The target is transcription elongation factor GreA from an Omnitrophica bacterium.

Target sequence: MERIYLTKEGYEKLFQELEYLKKVKRKELSKRIEEARSLGDISENAEYDSAKEAQLNLEKKIRELETKLSSAVIISPEDVNLEKVSVGTKVLLKDLDTGEEFFYIILSDEEADFERNEIGISSPVACALLGKKKEDVVEIKVPRGILRYKILDISLP

Starting binder: GLSEEEREERDRRLIDELVERLKKLKENFENGYISERQRYEEFRDIMYEAASPRLFKRLRNEMYRTGLDGMLDLFKKNGDYERFERLAR

Here is the predicted structure of the unmutated complex.
């Protein structure tokens, strides 16, 4: 069983998402299925078929999220090693092509929110940064092209 | 429940929202902020929000109109094309 590493906030966010799926979305789909049944012949009812497929996908997502939360490990700031980029670190970067300075917070894929400057550990950018040290220069292949970053600092978020 | 006019407006708003999410998804992938696995999982979830004959046809048409139709290949790449094709009939 592969473990995922979450901040306390990330665990709570995923738990709230799971509760929403179980208490709101599940009910919405049950209602949608019941409404589709009232449209007549179920054997030829495309609305019923699609609602059932959506239900199967929802239940799969619920089980996956339950499994991830049951195997989650909470990251404590005290356990993060700042000598190198790792999950739970904030990485100050300089784009060597534009001169722009910016940062990312490296988190698990499950928790990361790009709108908050968080990227997941399996993303191309994060993969290239993991294990690197302050002052390292990294070339990163992304679908759009090649990025060239210098690591200026590694700190706690 | 809903009148035909209310349902049509709800559907239009949902389709607009889903298209915007697809645009962001494409951009985030192109910039290296998400993995291929994350892209497909999010794409699949978006498409399943429109998993009805009426909504899926509209979303697919909007994807063609806005240049997002290439993302439909993700179903083929991930072995889900036949299943989703049946939902689109």
């Amino acid at each position: 069983m592969e473990r995922i590493y979450l901040t306390k906030e990330g665990y709570e966010k995923l738990f709230q998402e799971l509760e929403y799926l179980k208490k709101v979305k599940r009910k919405e789909l049950s209602k949608r299925i019941e409404e589709a049944r009232s449209l007549g012949d179920i054997s030829e009812n495309a609305e019923y078929d699609s609602a059932k497929e959506a239900q199967l996908n929802l239940e799969k997502k619920i089980r996956e999220l339950e499994t991830k939360l049951s195997s989650a490990v909470i990251i404590s700031p005290e356990d993060v090693n700042l000598e190198k980029v790792s999950v739970g670190t904030k990485v100050l970067l300089k784009d060597l092509d534009t001169g722009e300075e910016f940062f990312y917070i490296i988190l698990s894929d499950e928790e990361a929110d790009f709108e908050r400057n968080e990227i997941g550990i399996s993303s191309p950018v994060a993969c290239a940064l993991l294990g690197k040290k302050k002052e390292d220069v990294v070339e990163i292949k992304v679908p759009r092209g090649i990025l060239r970053y210098k690591i200026l600092d590694i700190s706690l978020p | 429940g809903l009148s035909e006019e209310e349902r049509e407006e709800r559907d239009r708003r949902l389709i607009d929202e889903l298209v915007e999410r697809l645009k962001k998804l494409k951009e985030n992938f192109e910039n290296g902020y998400i993995s291929e696995r994350q892209r497909y999982e999010e794409f699949r979830d978006i498409m399943y929000e429109a998993a009805s004959p009426r909504l899926f046809k509209r979303l697919r048409n909007e994807m063609y109109r806005t240049g997002l139709d290439g993302m439909l290949d993700l179903f083929k790449k991930n072995g889900d094309y036949e299943r989703f094709e049946r939902l689109a009939r």

Nothing here rests on binding measurements; every structure and every effect is a computed prediction.

We begin with two changes in the binder's second helix, Q38M and R44K, which together are expected to enhance affinity. Met38 lies against the target's Asp109, as the glutamine did, and Lys44 still puts a positive charge near the target's Lys60. The gains appear elsewhere: binder Tyr33 reaches target Val125, and binder Tyr48 adds a hydrogen bond to Glu53 and contact with Ala54, although binder Leu87 leaves Ser50. The interface may simply settle better, and neither change can take sole credit. We keep both, making this the template, the best design so far, on which further changes are made.

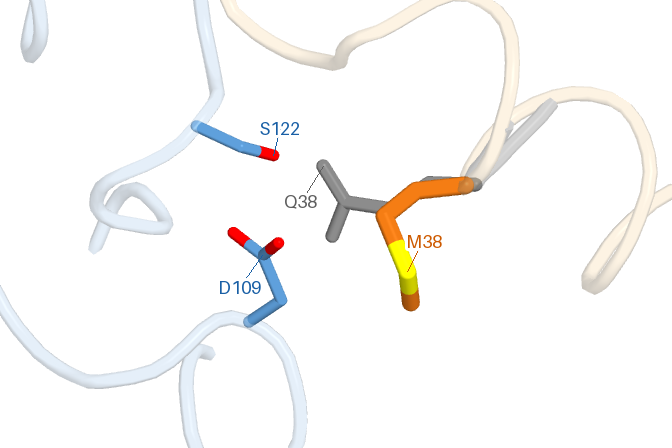
Q38M is shown beside target Asp109 and Ser122, with the old side chain in gray, the new one in orange and the target's residues in blue. These views use one predicted model apiece and draw its polar contacts as dashes; the text follows the consensus of the predictions, so the two can differ.

Round two changes two loop residues, Y33L and A51M, and predicted affinity rises. Leu33 gives up the tyrosine's hydrogen bond to target Tyr104 and its contact with Phe114, but stays nestled among Tyr104, Ile119 and Val125, while the binder's Ile34 takes over at Phe114. Met51 keeps the backbone hydrogen bond to target Arg32, loses the one to Ser50, and lays its longer side chain along Ser50, Glu53 and Ala54. Better packing plausibly outweighs the lost hydrogen bonds, though we cannot separate the two sites. Both changes enter the template.

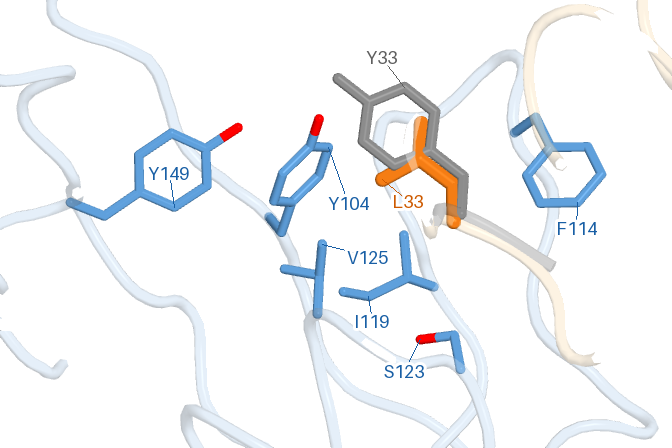
Y33L appears among target Tyr104, Phe114, Ile119, Ser123, Val125 and Tyr149.

In round three, M71L and L87W are expected to reduce affinity sharply. Position 71, in the binder's fourth helix, makes no lasting contact with the target as either residue. In the fifth helix, Leu87 rests on target Ser50 in this template, whereas the tryptophan finds no stable partner. Binder Met51 also loses its hold on Arg32 and Ser50, suggesting that this end of the interface is disturbed. The template stays as it is.

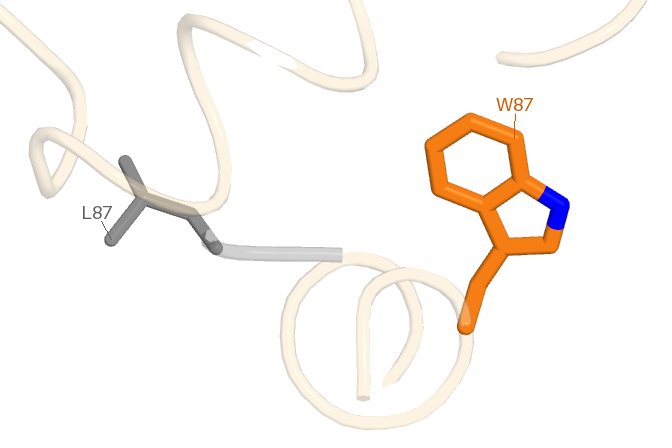
L87W is shown with the old binder laid onto the new pose and no target residue near enough to draw.

Round four pairs L87W with its neighbor A88F, and the expected effect is reduced affinity. Again position 87 loses target Ser50, while position 88 stays out of steady contact, and binder Met51 slips from Ala54. The added aromatic bulk buys no new interface. Two setbacks now share Trp87, which makes it a suspect, although it has not been tried alone. We discard the pair.

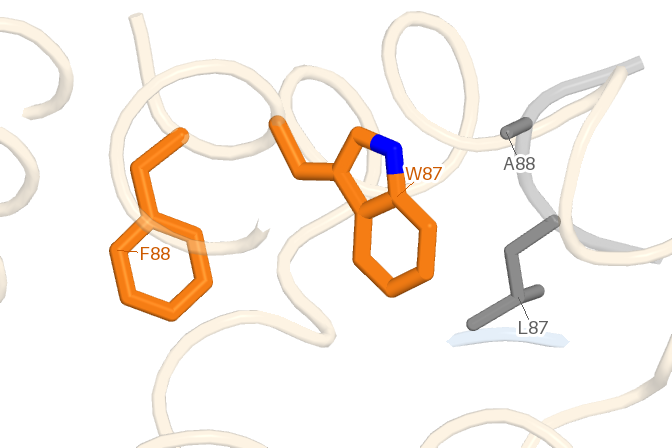
L87W and A88F are shown with the old binder laid onto the new pose, too far from any target residue for one to be drawn.

With E30D and M51F, round five leaves predicted affinity about where it was. Asp30, in the first helix, keeps the backbone hydrogen bond to target Arg144, which uses no side-chain atoms. Phe51 covers the same Ser50, Glu53 and Ala54 as the methionine and preserves the bond to Arg32, so this patch seems to accept either large hydrophobic residue. A new salt bridge from binder Glu49 to target Lys25 brings no evident benefit, and the template stands.

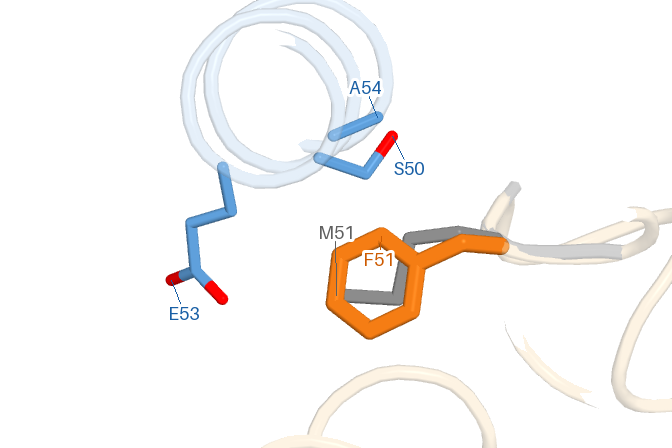
M51F is seen against target Ser50, Glu53 and Ala54.

Round six brings N28D and K44R, and a large loss of affinity is expected. In the template, Asn28 in the first helix touches target Phe114, and Lys44 sits near target Lys60. The variant cannot be placed reliably on the target, so we have no new contacts to read. Since the starting binder docks with Arg44, the likelier trouble is a charged aspartate beside an aromatic ring. Neither change is kept.

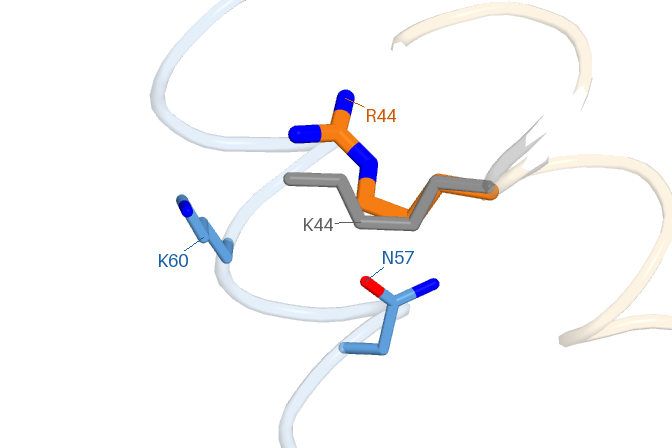
K44R is shown near target Asn57 and Lys60, with the variant laid onto the template's pose.

Next, L33Q and S52G are expected to reduce affinity greatly. Gln33 forms a hydrogen bond to target Tyr104 and touches Phe114 and Ile119, but lets go of Val125. In the other loop, Ser52 only grazes target Arg32, Glu47 and Ser50, and glycine grazes just Ser50, while neighboring Met51 loses Ser50 and Ala54. A polar amide in a greasy patch and a more flexible loop could both contribute. We return to the template.

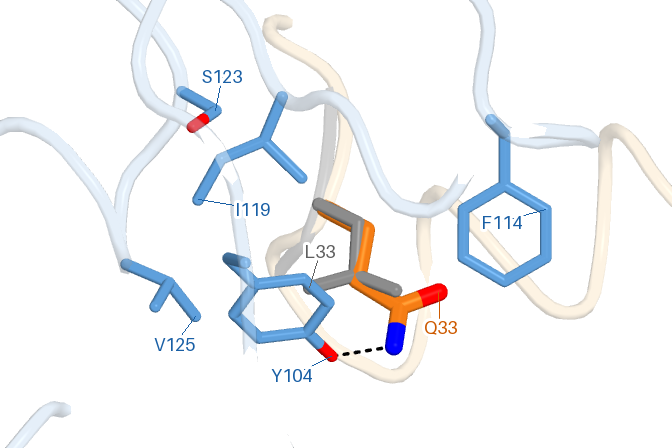
L33Q is drawn with target Tyr104, Phe114, Ile119, Ser123 and Val125.

For round eight, the changes are I34D and M38W, and predicted affinity falls. Ile34 leans on target Phe114, whereas the aspartate merely brushes Ser123 and Pro124. Trp38 fails to keep the methionine's contact with target Asp109, and binder Arg37 loses its salt bridge to that same residue. Either the missing hydrophobic contact or the disruption around Asp109 could explain the result, and both changes are dropped.

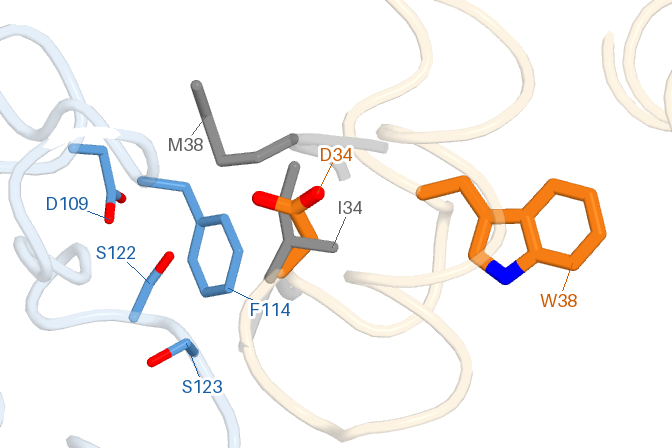
I34D and M38W appear with target Asp109, Phe114, Ser122 and Ser123.

Round nine tries I34L and R37K, with essentially no expected effect on affinity. Leucine meets target Phe114 just as isoleucine does, and binder Leu33 now touches that ring too. Lys37, in the second helix, loses the arginine's salt bridge to target Asp109. Perhaps that bridge is worth little, or perhaps the extra packing offsets it. The template is unchanged.

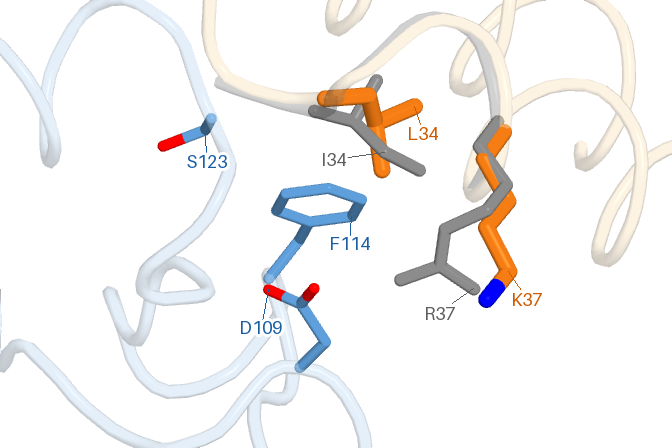
I34L and R37K are shown with target Asp109, Phe114 and Ser123.

In round ten, E30R and L33S are expected to reduce affinity severely. No dependable pose emerges, so we cannot follow Glu30's backbone bond to target Arg144 or Leu33's contacts with Tyr104, Ile119 and Val125. Serine is probably too small and polar to cover that cluster, while Arg30 would bring positive charge toward Arg144. Either could matter, and we keep neither.

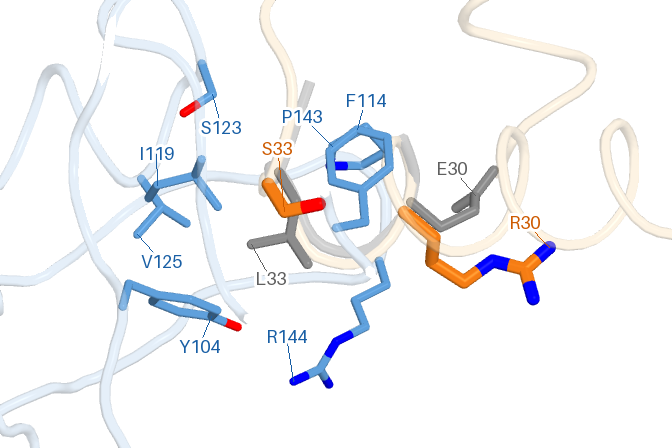
L33S and E30R are laid onto the template's pose, amid target residues including Tyr104, Ile119, Val125 and Arg144.

Round eleven combines N31S with D45P, and affinity is expected to drop. Ser31, in the first helix, preserves the asparagine's hydrogen bond to target Arg144. Pro45, however, gives up the salt bridge to target Lys61, and further along, binder Met51 loses its bond to Arg32 and binder Pro53 leaves Ala46 and Glu47. Proline lacks the backbone NH that a helix relies on, so it may distort the second helix and what follows. The pair is set aside.

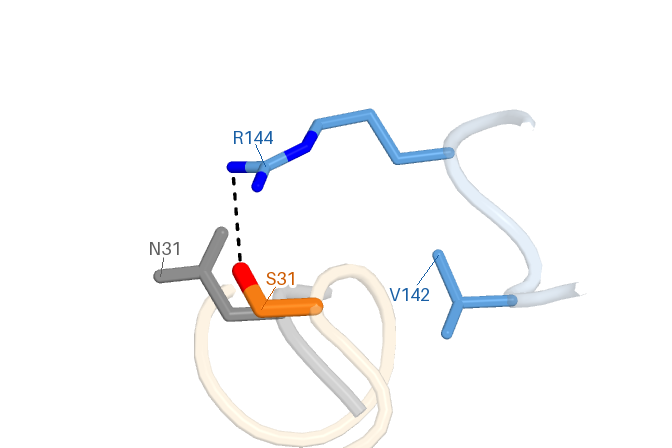
N31S is seen beside target Val142 and Arg144.

F29D and K44R, in round twelve, leave expected affinity much the same. Phe29 in the first helix rests on target Pro143, which the aspartate only skims. Arg44 remains near target Lys60 but adds a salt bridge to Glu64. Elsewhere, binder Arg37 and Glu41 gain bridges to target Glu110 and Lys68, respectively, while Arg37 nears the like charge of Lys68 and binder Ser35 loses its hydrogen bond to Ser122. Gains and losses may cancel, and the template holds. That Arg44 is tolerated here strengthens our suspicion of Asp28 in round six.

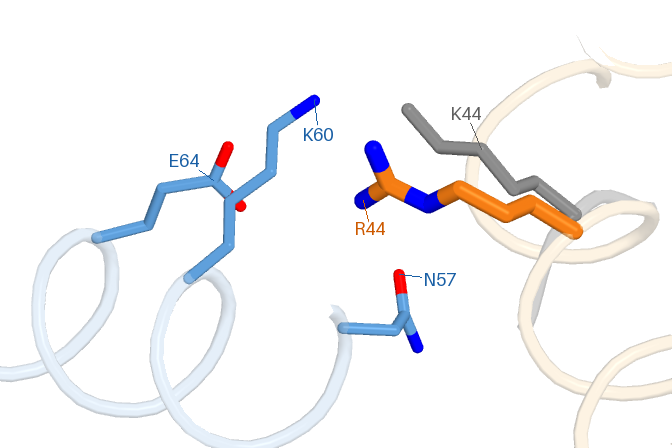
K44R appears with target Asn57, Lys60 and Glu64.

Round thirteen introduces E30I and S35A, and the prediction is a steep reduction in affinity. Ile30 no longer makes the backbone bond to target Arg144. Ala35, in the loop, lacks the hydroxyl that bonds to target Ser122 and loses that contact altogether. The binder shifts on the target, with Ile34 leaving Phe114 and Met51 leaving Ala54. These polar links may help hold it in register, though we cannot say which matters more. Both changes are rejected.

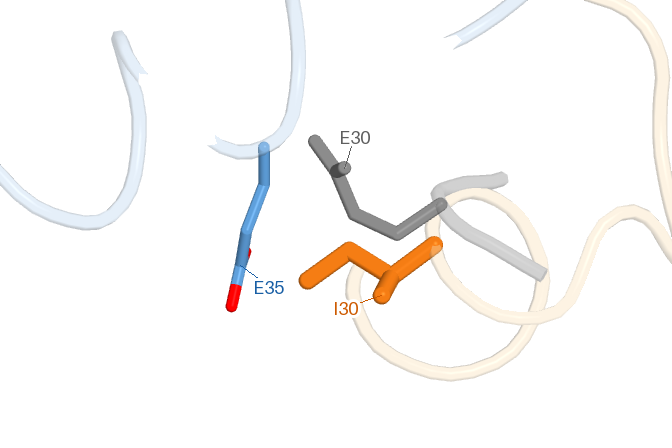
E30I is shown near target Glu35, with the old binder laid onto the new pose.

In round fourteen, M38Q and Y48L are expected to reduce affinity. The restored glutamine still touches target Asp109. Leu48, in the second helix, keeps the tyrosine's contact with target Asn57 but misses Ala54. Binder Ser35 also loses its bond to Ser122, and Met51 its grip on Arg32 and Ser50. A broad ring may suit this helical surface better than leucine, but the reversal at 38 could contribute too. We stay with the template.

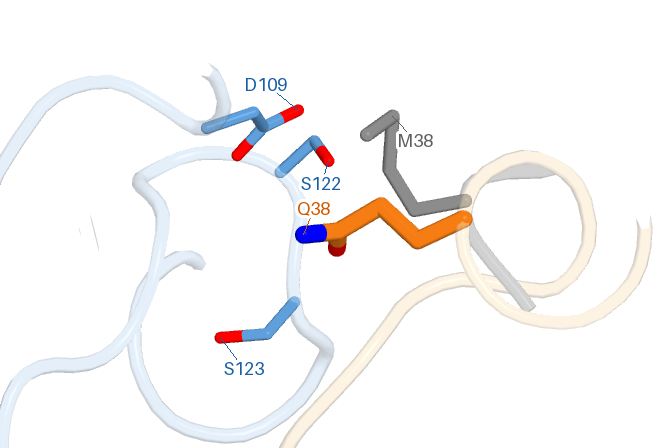
M38Q is drawn with target Asp109, Ser122 and Ser123.

Round fifteen makes F29H and L33E, and predicted affinity plunges. In place of Phe29 on target Pro143 and Leu33 in its hydrophobic cluster, we get no trustworthy arrangement of the complex. Position 29 has already tolerated aspartate, so the more probable cause is glutamate at 33, whose charge would be costly to bury against target Ile119 and Val125. Nothing carries forward.

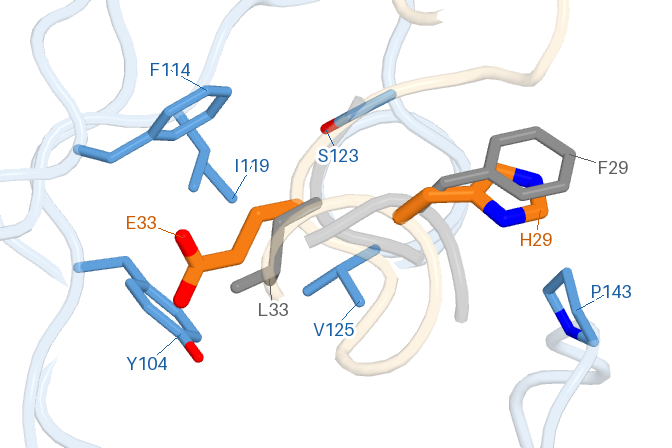
L33E and F29H are laid onto the template's pose, with target residues including Tyr104, Ile119, Val125 and Pro143.

Round sixteen, with F29Y and Y48F, is expected to make little difference to affinity. Tyr29 sits on target Pro143 as phenylalanine does, and Phe48 retains both Ala54 and Asn57. Binder Glu41 comes near the like charge of target Glu64 without obvious cost. At 48, then, the ring seems to count for more than the hydroxyl. The template remains in place.

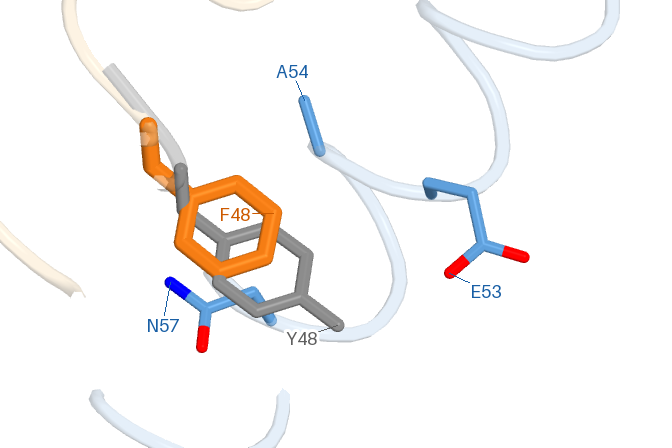
Y48F is seen against target Glu53, Ala54 and Asn57.

In round seventeen we have K24L and F29I, which are expected to reduce affinity. Lys24, in the first helix, forms a salt bridge with target Glu115 that leucine cannot make, and Ile29 hardly reaches Pro143. Charge pairings shift along the second helix, and binder Ser35 loses its bond to Ser122. Round twelve absorbed similar losses at 29 and 35, which tentatively points to the missing Lys24 bridge. Neither change is adopted.

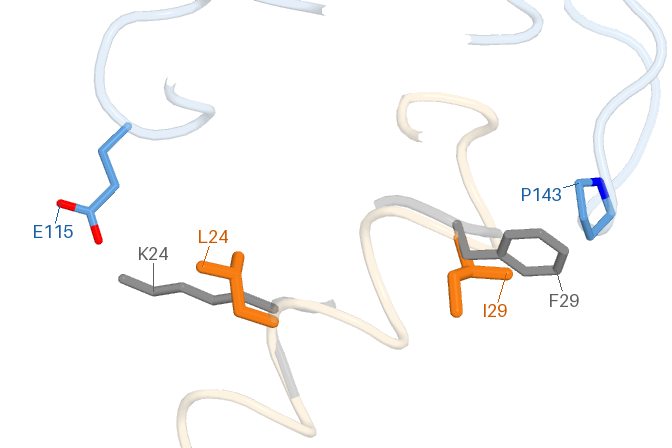
K24L and F29I appear beside target Glu115 and Pro143.

The best design overall is therefore the template from round two, carrying Y33L, Q38M, R44K and A51M. Its interface is modelled with confidence, and its predicted affinity is far better than the starting binder's.

Final binder: GLSEEEREERDRRLIDELVERLKKLKENFENGLISERMRYEEFKDIMYEAMSPRLFKRLRNEMYRTGLDGMLDLFKKNGDYERFERLAR

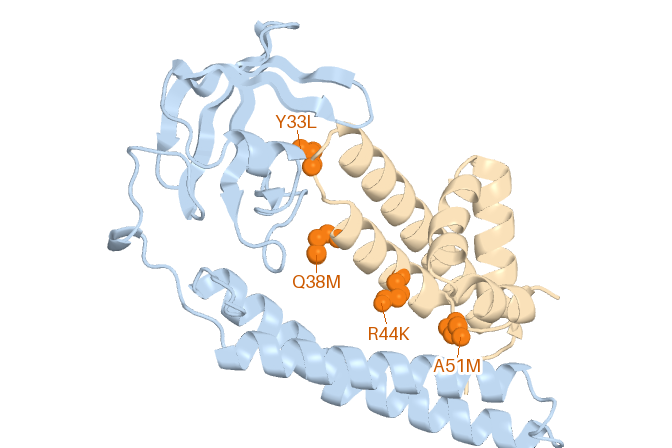
The whole final complex shows the target in pale blue, the binder in pale orange and the side chains that differ from the start as orange spheres.

So what does GreA want from a binder? The predictions favor hydrophobic side chains at binder positions 33 and 34: leucine against target Tyr104, Ile119 and Val125, and isoleucine or leucine against Phe114. Along the target helix bearing Ser50, Glu53, Ala54 and Asn57, they favor an aromatic ring at 48, methionine or phenylalanine at 51, and leucine at 87. Met38 and Lys44 are favored as a pair, for reasons their own contacts do not reveal.

Around these patches, the favored designs keep backbone hydrogen bonds from binder positions 30 and 32 to target Arg144 and Val125, with an acidic residue at 30. They also keep Ser35 on target Ser122, and salt bridges from Lys24 to target Glu115 and from Asp45 to target Lys61. Positions 29, 37 and 44 appear more forgiving.

Because the changes come in pairs, the cautions are inferences. The predictions argue against small polar, amide or charged side chains at 33, aspartate near Phe114 at 28 or 34, proline within the second helix, and tryptophan at 38 or 87, where added bulk loses contact with the target.